# Mutations in a minibinder directed at ribosomal protein cS23

A phenylalanine projecting from a β-strand distinguished the site examined on the target, small ribosomal subunit protein cS23 from Euglenales. The site also included leucines, a proline and several polar and charged residues.

Target sequence: MQKFVLKFLWLQRSVAVSLDQKIGDNVSPLTEFYFWPQCDAWEEMRNFLESKSWINSSESILLLNQVTEIINDWQEKDDSQRKDIFDLKEKFPFVDFIGFD

Starting minibinder, 83 residues: MKEELEEIAKLIEKILRENPNVPKRFARGVRKFALDVLEGKVSDDEFLEEYALQRAQTKRAIEKGFLEFKKVLELLEKVKASQ

This is the structural model for those sequences.
């Protein structure tokens, strides 16, 4: 019932990540958005996860691996590829994506 | 759109002055965005991406309990609607 879900803001010049806690239908935002490449979003997420003793280390590792994988995917794409958001949802169905305004 | 952008800049200054606990880096970023648009420093292509960034951060701040930013979000959305 409870789970941690990453939320990505997917833009052309940056990608950002935040963390939500979902309990049933309720969503509680745990973090602000951490930006890449303007900031080190991975390090900022790691620092948050390490600061919360109630998040076990195995779950933190899984979340950080997801952050790495998705930021790498964003970085390897060109502008036209980044606009194709349907592939994103298919490839990473376990996270939320926004930024398609 | 000019009036809403000016109001955003003024409102952010008020928020920063009156609320020492707000995320200052974010608040200054929203203000800079508004001023850059007013000064013609933001192209149409850049506007869409910068707007999306500022809207998401503002909405996130509200979700985390900084309710002072609700009017900022409203004004940002009006700016986009008049684009």
């Amino acid at each position: 019932m409870q789970k941690f879900v990453l939320k990505f803001l997917w833009l052309q010049r940056s990608v950002a990540v935040s963390l939500d806690q979902k309990i049933g239908d309720n969503v509680s935002p745990l973090t602000e958005f951490y930006f890449w490449p303007q900031c080190d979003a991975w390090e900022e997420m790691r620092n948050f996860l390490e600061s919360k003793s109630w998040i076990n280390s195995s779950e933190s590792i899984l979340l950080l691996n997801q952050v790495t994988e998705i930021i790498n995917d964003w970085q390897e794409k060109d502008d036209s590829q980044r606009k194709d958001i349907f592939d994103l949802k298919e490839k990473f169905p376990f996270v939320d994506f926004i930024g398609f305004d | 759109m000019k009036e809403e952008l000016e109001e955003i800049a003024k409102l952010i200054e008020k928020i920063l002055r009156e609320n020492p606990n707000v995320p200052k880096r974010f608040a200054r970023g929203v203000r800079k965005f508004a001023l850059d648009v007013l000064e013609g420093k933001v192209s149409d292509d850049e506007f869409l991406e910068e707007y999306a960034l500022q809207r998401a951060q503002t909405k996130r701040a509200i979700e985390k309990g900084f309710l002072e930013f609700k009017k900022v979000l409203e004004l940002l959305e009006k700016v986009k609607a008049s684009q």

All structures and binding outcomes were computed, and none was tested by experiment. Each mutant was made from and compared with the reference, the best design up to that point.

## R60F

Binder Arg60, on helix 3, was replaced by phenylalanine. The arginine had formed a salt bridge with target Asp20, hydrogen-bonded to Ser18 and the backbones of Leu19 and Thr31, and lain against Pro29 and Phe33, near the like-charged Lys7. The mutant was predicted to bind more weakly and was set aside. It could not be placed reliably on the target, probably because phenylalanine offered neither a charge nor side-chain hydrogen bonds.

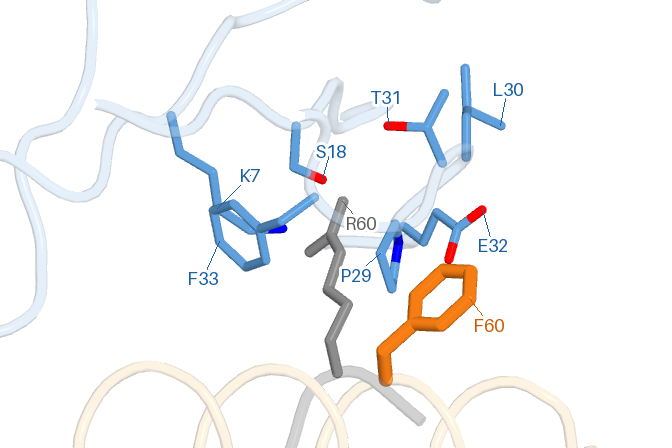
R60F near target Lys7, Ser18, Pro29 and Phe33, with the old side chain gray, the new one orange and target residues blue. Throughout, dashed lines are the polar contacts of just the one model drawn; the text follows the consensus of the predictions, so the two can differ.

## Q57W

Tryptophan replaced binder Gln57, which had rested against target Phe33 and Phe35 from helix 3. By the model, binding became less likely, and the starting design remained the reference. No dependable arrangement emerged, so the indole may have been too bulky for the space beside the two rings.

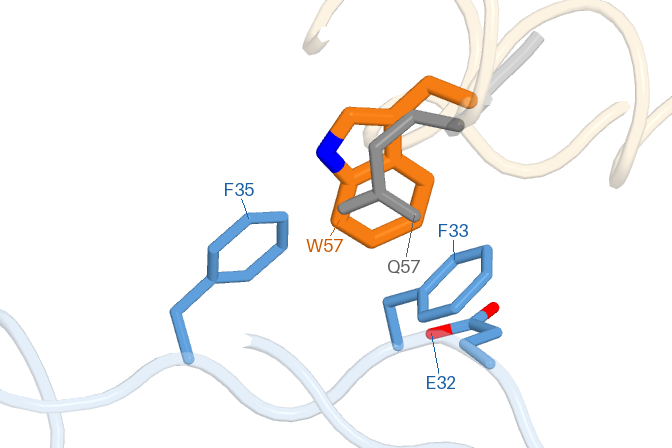
Q57W beside target Glu32, Phe33 and Phe35.

## L53E

Binder Leu53, a helix 3 residue in contact with target Leu11 and Phe35, became glutamate. Predicted binding was far weaker, and the mutation was dropped. The binder's placement was uncertain, but burying a carboxylate against two hydrophobic side chains would be expected to carry a large desolvation cost.

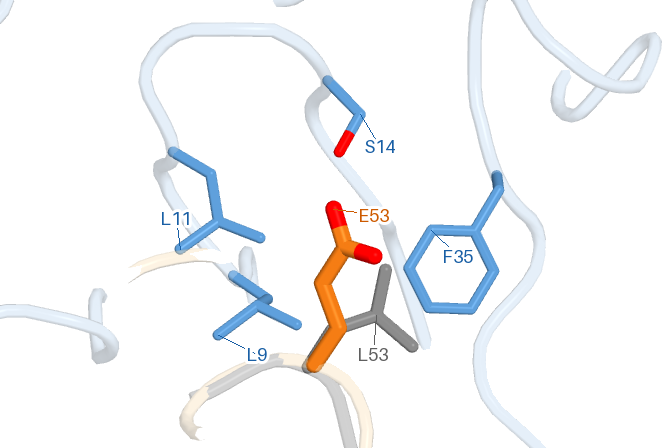
L53E, laid onto the reference pose, with target Leu9, Leu11, Ser14 and Phe35.

## L53I

The same binder leucine, facing target Leu11 and Phe35, was exchanged for isoleucine. This mutant was predicted to bind more tightly and became the reference. Ile53 kept both contacts, while binder Glu49 gained a hydrogen bond to target Ser14. The β-branched side chain may have seated the helix slightly differently while preserving the hydrophobic match.

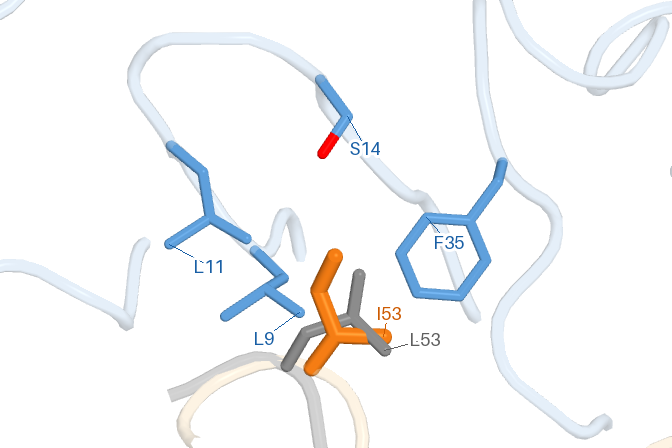
L53I among target Leu9, Leu11, Ser14 and Phe35.

## K64M

Methionine was substituted for binder Lys64 on helix 3, which had touched target Pro29 and Thr31 and hydrogen-bonded to the Leu30 backbone. The model rated the mutant more likely to bind, and L53I/K64M became the reference. Met64 retained the Pro29 and Thr31 contacts without the hydrogen bond, and binder Gln57 gained a bond to the target Phe33 backbone. An uncharged chain probably covered this loop at a lower desolvation cost.

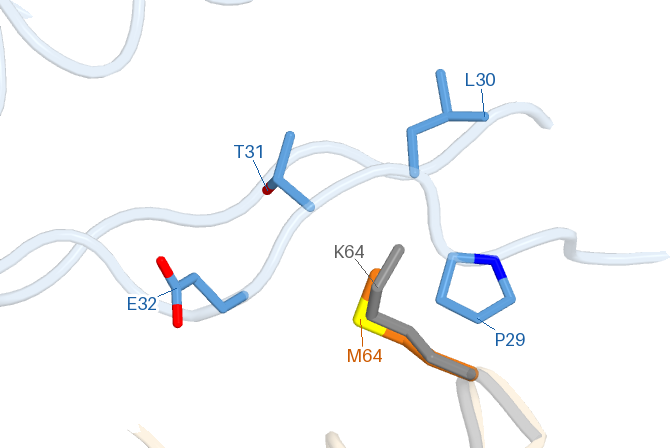
K64M against target Pro29, Leu30, Thr31 and Glu32.

## E63V

Binder Glu63, which met target Pro29 from helix 3, was changed to valine. Weaker binding was predicted, so glutamate stayed. Val63 still reached Pro29, but binder Gln57 lost its contacts with target Phe33, and binder Phe26 parted from target Glu32. Valine's modest helix propensity might have contributed to these distant shifts.

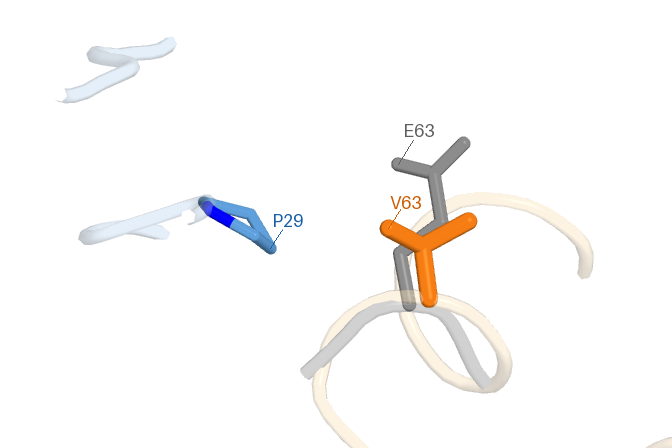
E63V next to target Pro29.

## E63D

Aspartate shortened the same binder glutamate beside target Pro29 by one methylene. Predicted binding was essentially unchanged, and the reference stood. Asp63 only grazed the proline, suggesting that polarity or charge mattered more here than that contact.

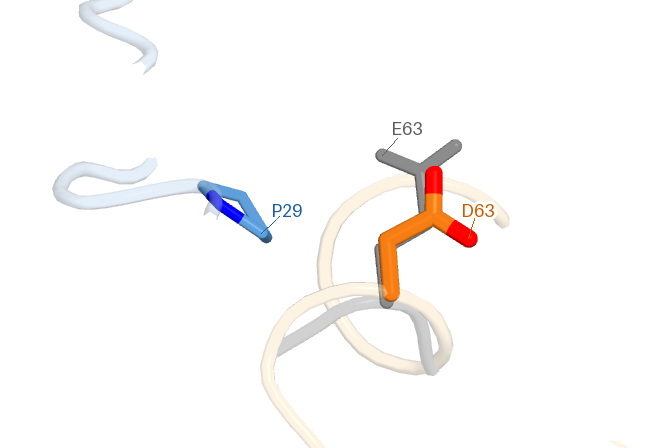
E63D next to target Pro29.

## E46M

Binder Glu46, on helix 3 and in marginal contact with target Arg13, became methionine. The mutant was about as likely to bind, by the model, and was not adopted. Met46 lay against Arg13, and binder Arg55 gained a salt bridge to target Asp101, yet these added contacts brought no evident benefit.

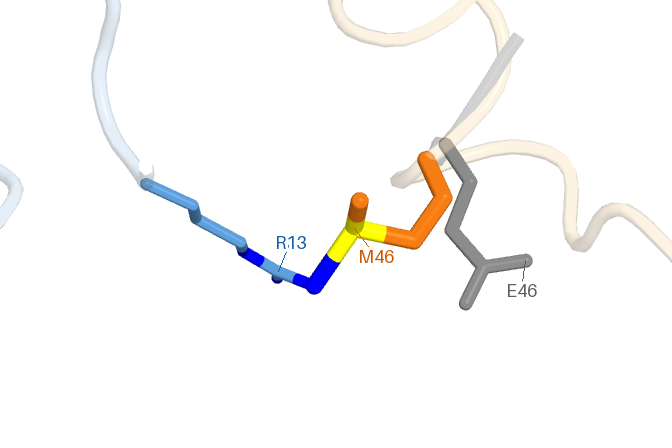
E46M alongside target Arg13.

## R60V

Valine replaced binder Arg60, the polar partner of target Ser18, Leu19, Asp20 and Thr31. The mutant was predicted to bind more weakly and was discarded. Val60 still touched target Pro29 and Phe33 but made none of the polar bonds, and binder Glu49 lost its bonds to target Ser14. Hydrophobic contact apparently could not replace the arginine's network.

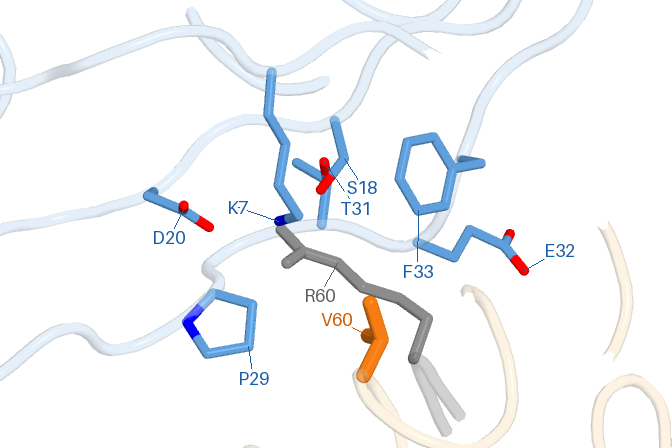
R60V with target Lys7, Ser18, Asp20, Pro29, Thr31 and Phe33.

## Q57K

Binder Gln57, by then touching target Phe33 and Phe35 and bonded to the Phe33 backbone, was mutated to lysine. Tighter binding was predicted, making L53I/Q57K/K64M the reference. Lys57 contacted only Phe35. Elsewhere, binder Met64 reached target Glu32, and binder Arg25 lost a salt bridge to target Glu44. A small repositioning may have helped, although the contacts did not clearly explain the gain.

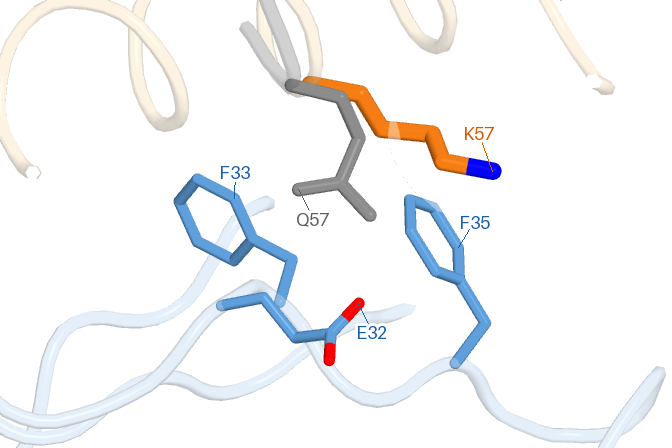
Q57K beside target Glu32, Phe33 and Phe35.

## F26I

On helix 2, binder Phe26, which leaned on target Glu32, was changed to isoleucine. The model found little difference in binding, and phenylalanine was retained. Ile26 scarcely reached Glu32, while binder Arg25 gave up its packing there and recovered its salt bridge to target Glu44. The aromatic ring thus appeared dispensable.

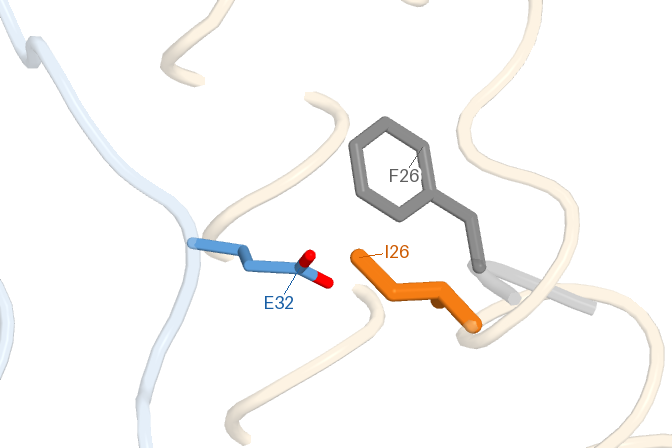
F26I near target Glu32.

## A52G

Glycine replaced binder Ala52, a helix 3 residue that just brushed target Leu11. This mutant was less likely to bind, by the model, and was not kept. Gly52 made only faint contact with target Leu9, and binder Arg25 and Phe26 disengaged from target Glu32. Glycine's flexibility may have destabilized the main interface helix.

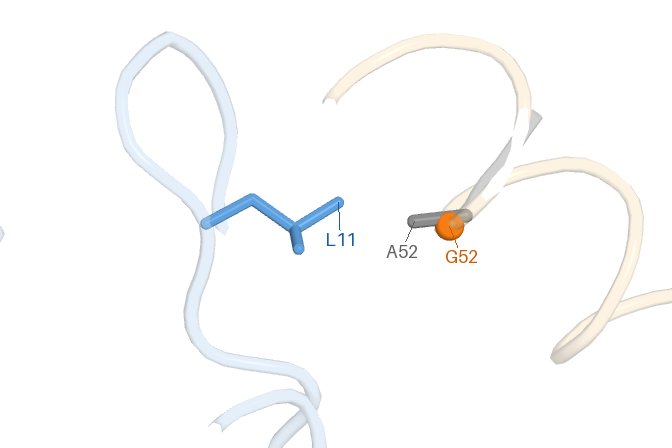
A52G near target Leu11.

## R60F in the L53I/Q57K/K64M background

Phenylalanine again replaced binder Arg60, which held its polar network around target Asp20 and now also touched Glu32. The mutant was predicted to bind far more weakly, leaving the reference in place. Once more the complex could not be modelled with confidence, suggesting that the accumulated mutations had not relieved the dependence on arginine.

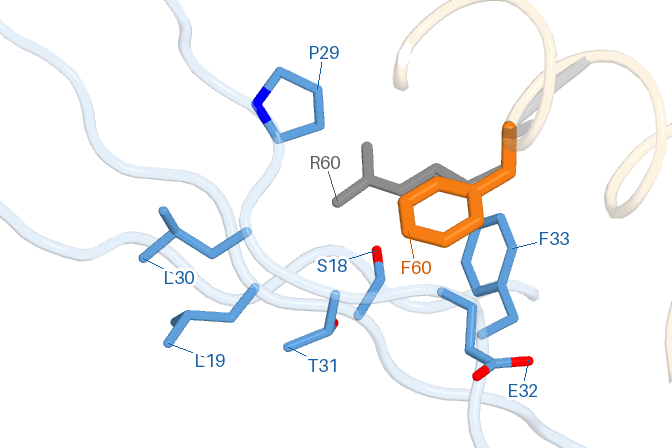
R60F, laid onto the reference pose, with target Ser18, Leu19, Pro29, Thr31 and Phe33.

## M64N

Binder Met64, spanning target Pro29, Thr31 and Glu32, became asparagine. By the model, binding was much less likely, and methionine stayed. Asn64 kept Pro29 and hydrogen-bonded to Glu32 but lost Thr31, while binder Arg25 and Phe26 lost their Glu32 contacts. The short amide probably covered too little of the loop.

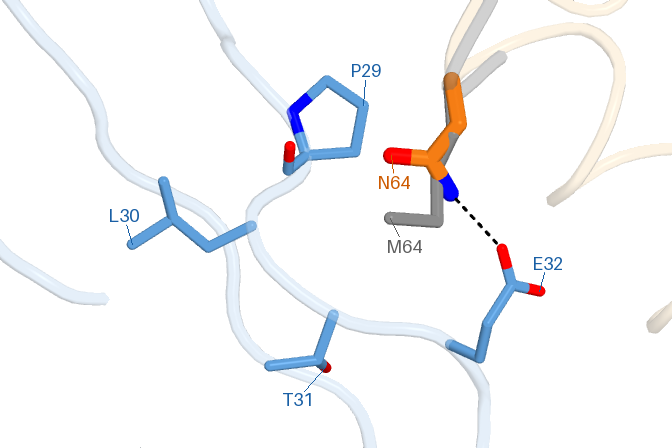
M64N against target Pro29, Leu30, Thr31 and Glu32.

## K57S

Serine replaced binder Lys57, which had lain along target Phe35. Predicted binding hardly moved, and the reference kept lysine. Ser57 only skimmed Phe33 and Phe35. Helix 2 lost its contacts with target Glu32, and binder Arg25 paired with target Glu44. Neither positive charge nor extensive packing therefore seemed essential at position 57.

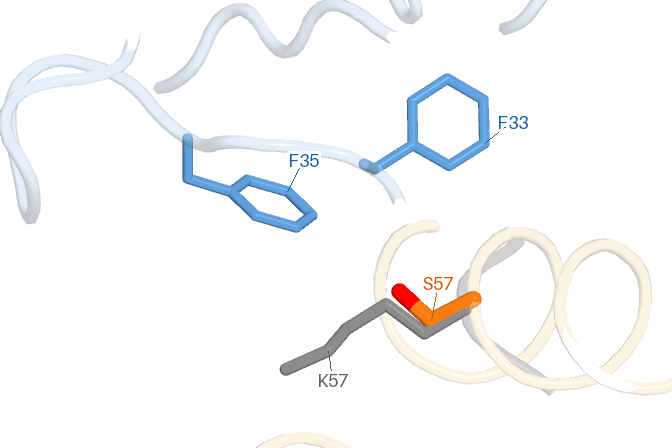
K57S beside target Phe33 and Phe35.

## M64H

Histidine took the place of binder Met64 over target Pro29, Thr31 and Glu32. The mutant was predicted to bind about as tightly and was not carried forward. His64 contacted Pro29 and Thr31 and hydrogen-bonded to the Thr31 backbone. Binder Arg55 and Glu63 gained salt bridges to target Asp101 and Lys7, respectively, while helix 2 lost packing against Glu32. Unlike asparagine, histidine may have been large enough to cover the loop.

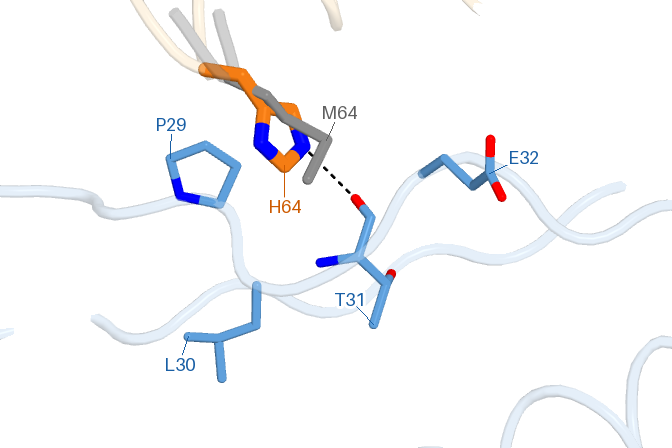
M64H against target Pro29, Leu30, Thr31 and Glu32.

## The final design and the preferences of the site

The best design overall was L53I/Q57K/K64M. It was predicted to bind far more tightly than the starting design, and its interface was modelled with confidence.

Final sequence: MKEELEEIAKLIEKILRENPNVPKRFARGVRKFALDVLEGKVSDDEFLEEYAIQRAKTKRAIEMGFLEFKKVLELLEKVKASQ

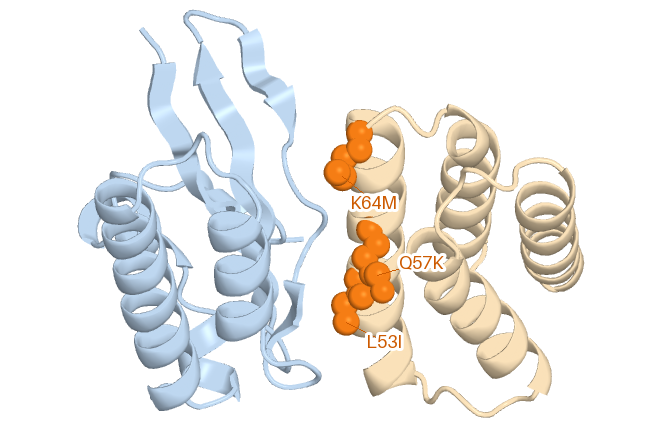
The final complex, with the target pale blue, the binder pale orange and the side chains of L53I/Q57K/K64M as orange spheres.

The predictions favored an interface carried by binder helix 3. They called for arginine at position 60 to engage target Asp20, Ser18 and the nearby backbone, and for a hydrophobic residue at 53, isoleucine over leucine, against target Leu11 and Phe35. At 64 they preferred methionine or histidine across target Pro29 and Thr31, and at 57 lysine or serine. Binder Glu49 bonded to the target loop from Gln12 to Ser14, and binder Ala56 met target Leu9, though neither position was varied.

The changes to avoid, by the model, were phenylalanine or valine at binder position 60, glutamate at 53, tryptophan at 57, asparagine at 64, and the poorer helix formers glycine at 52 and valine at 63.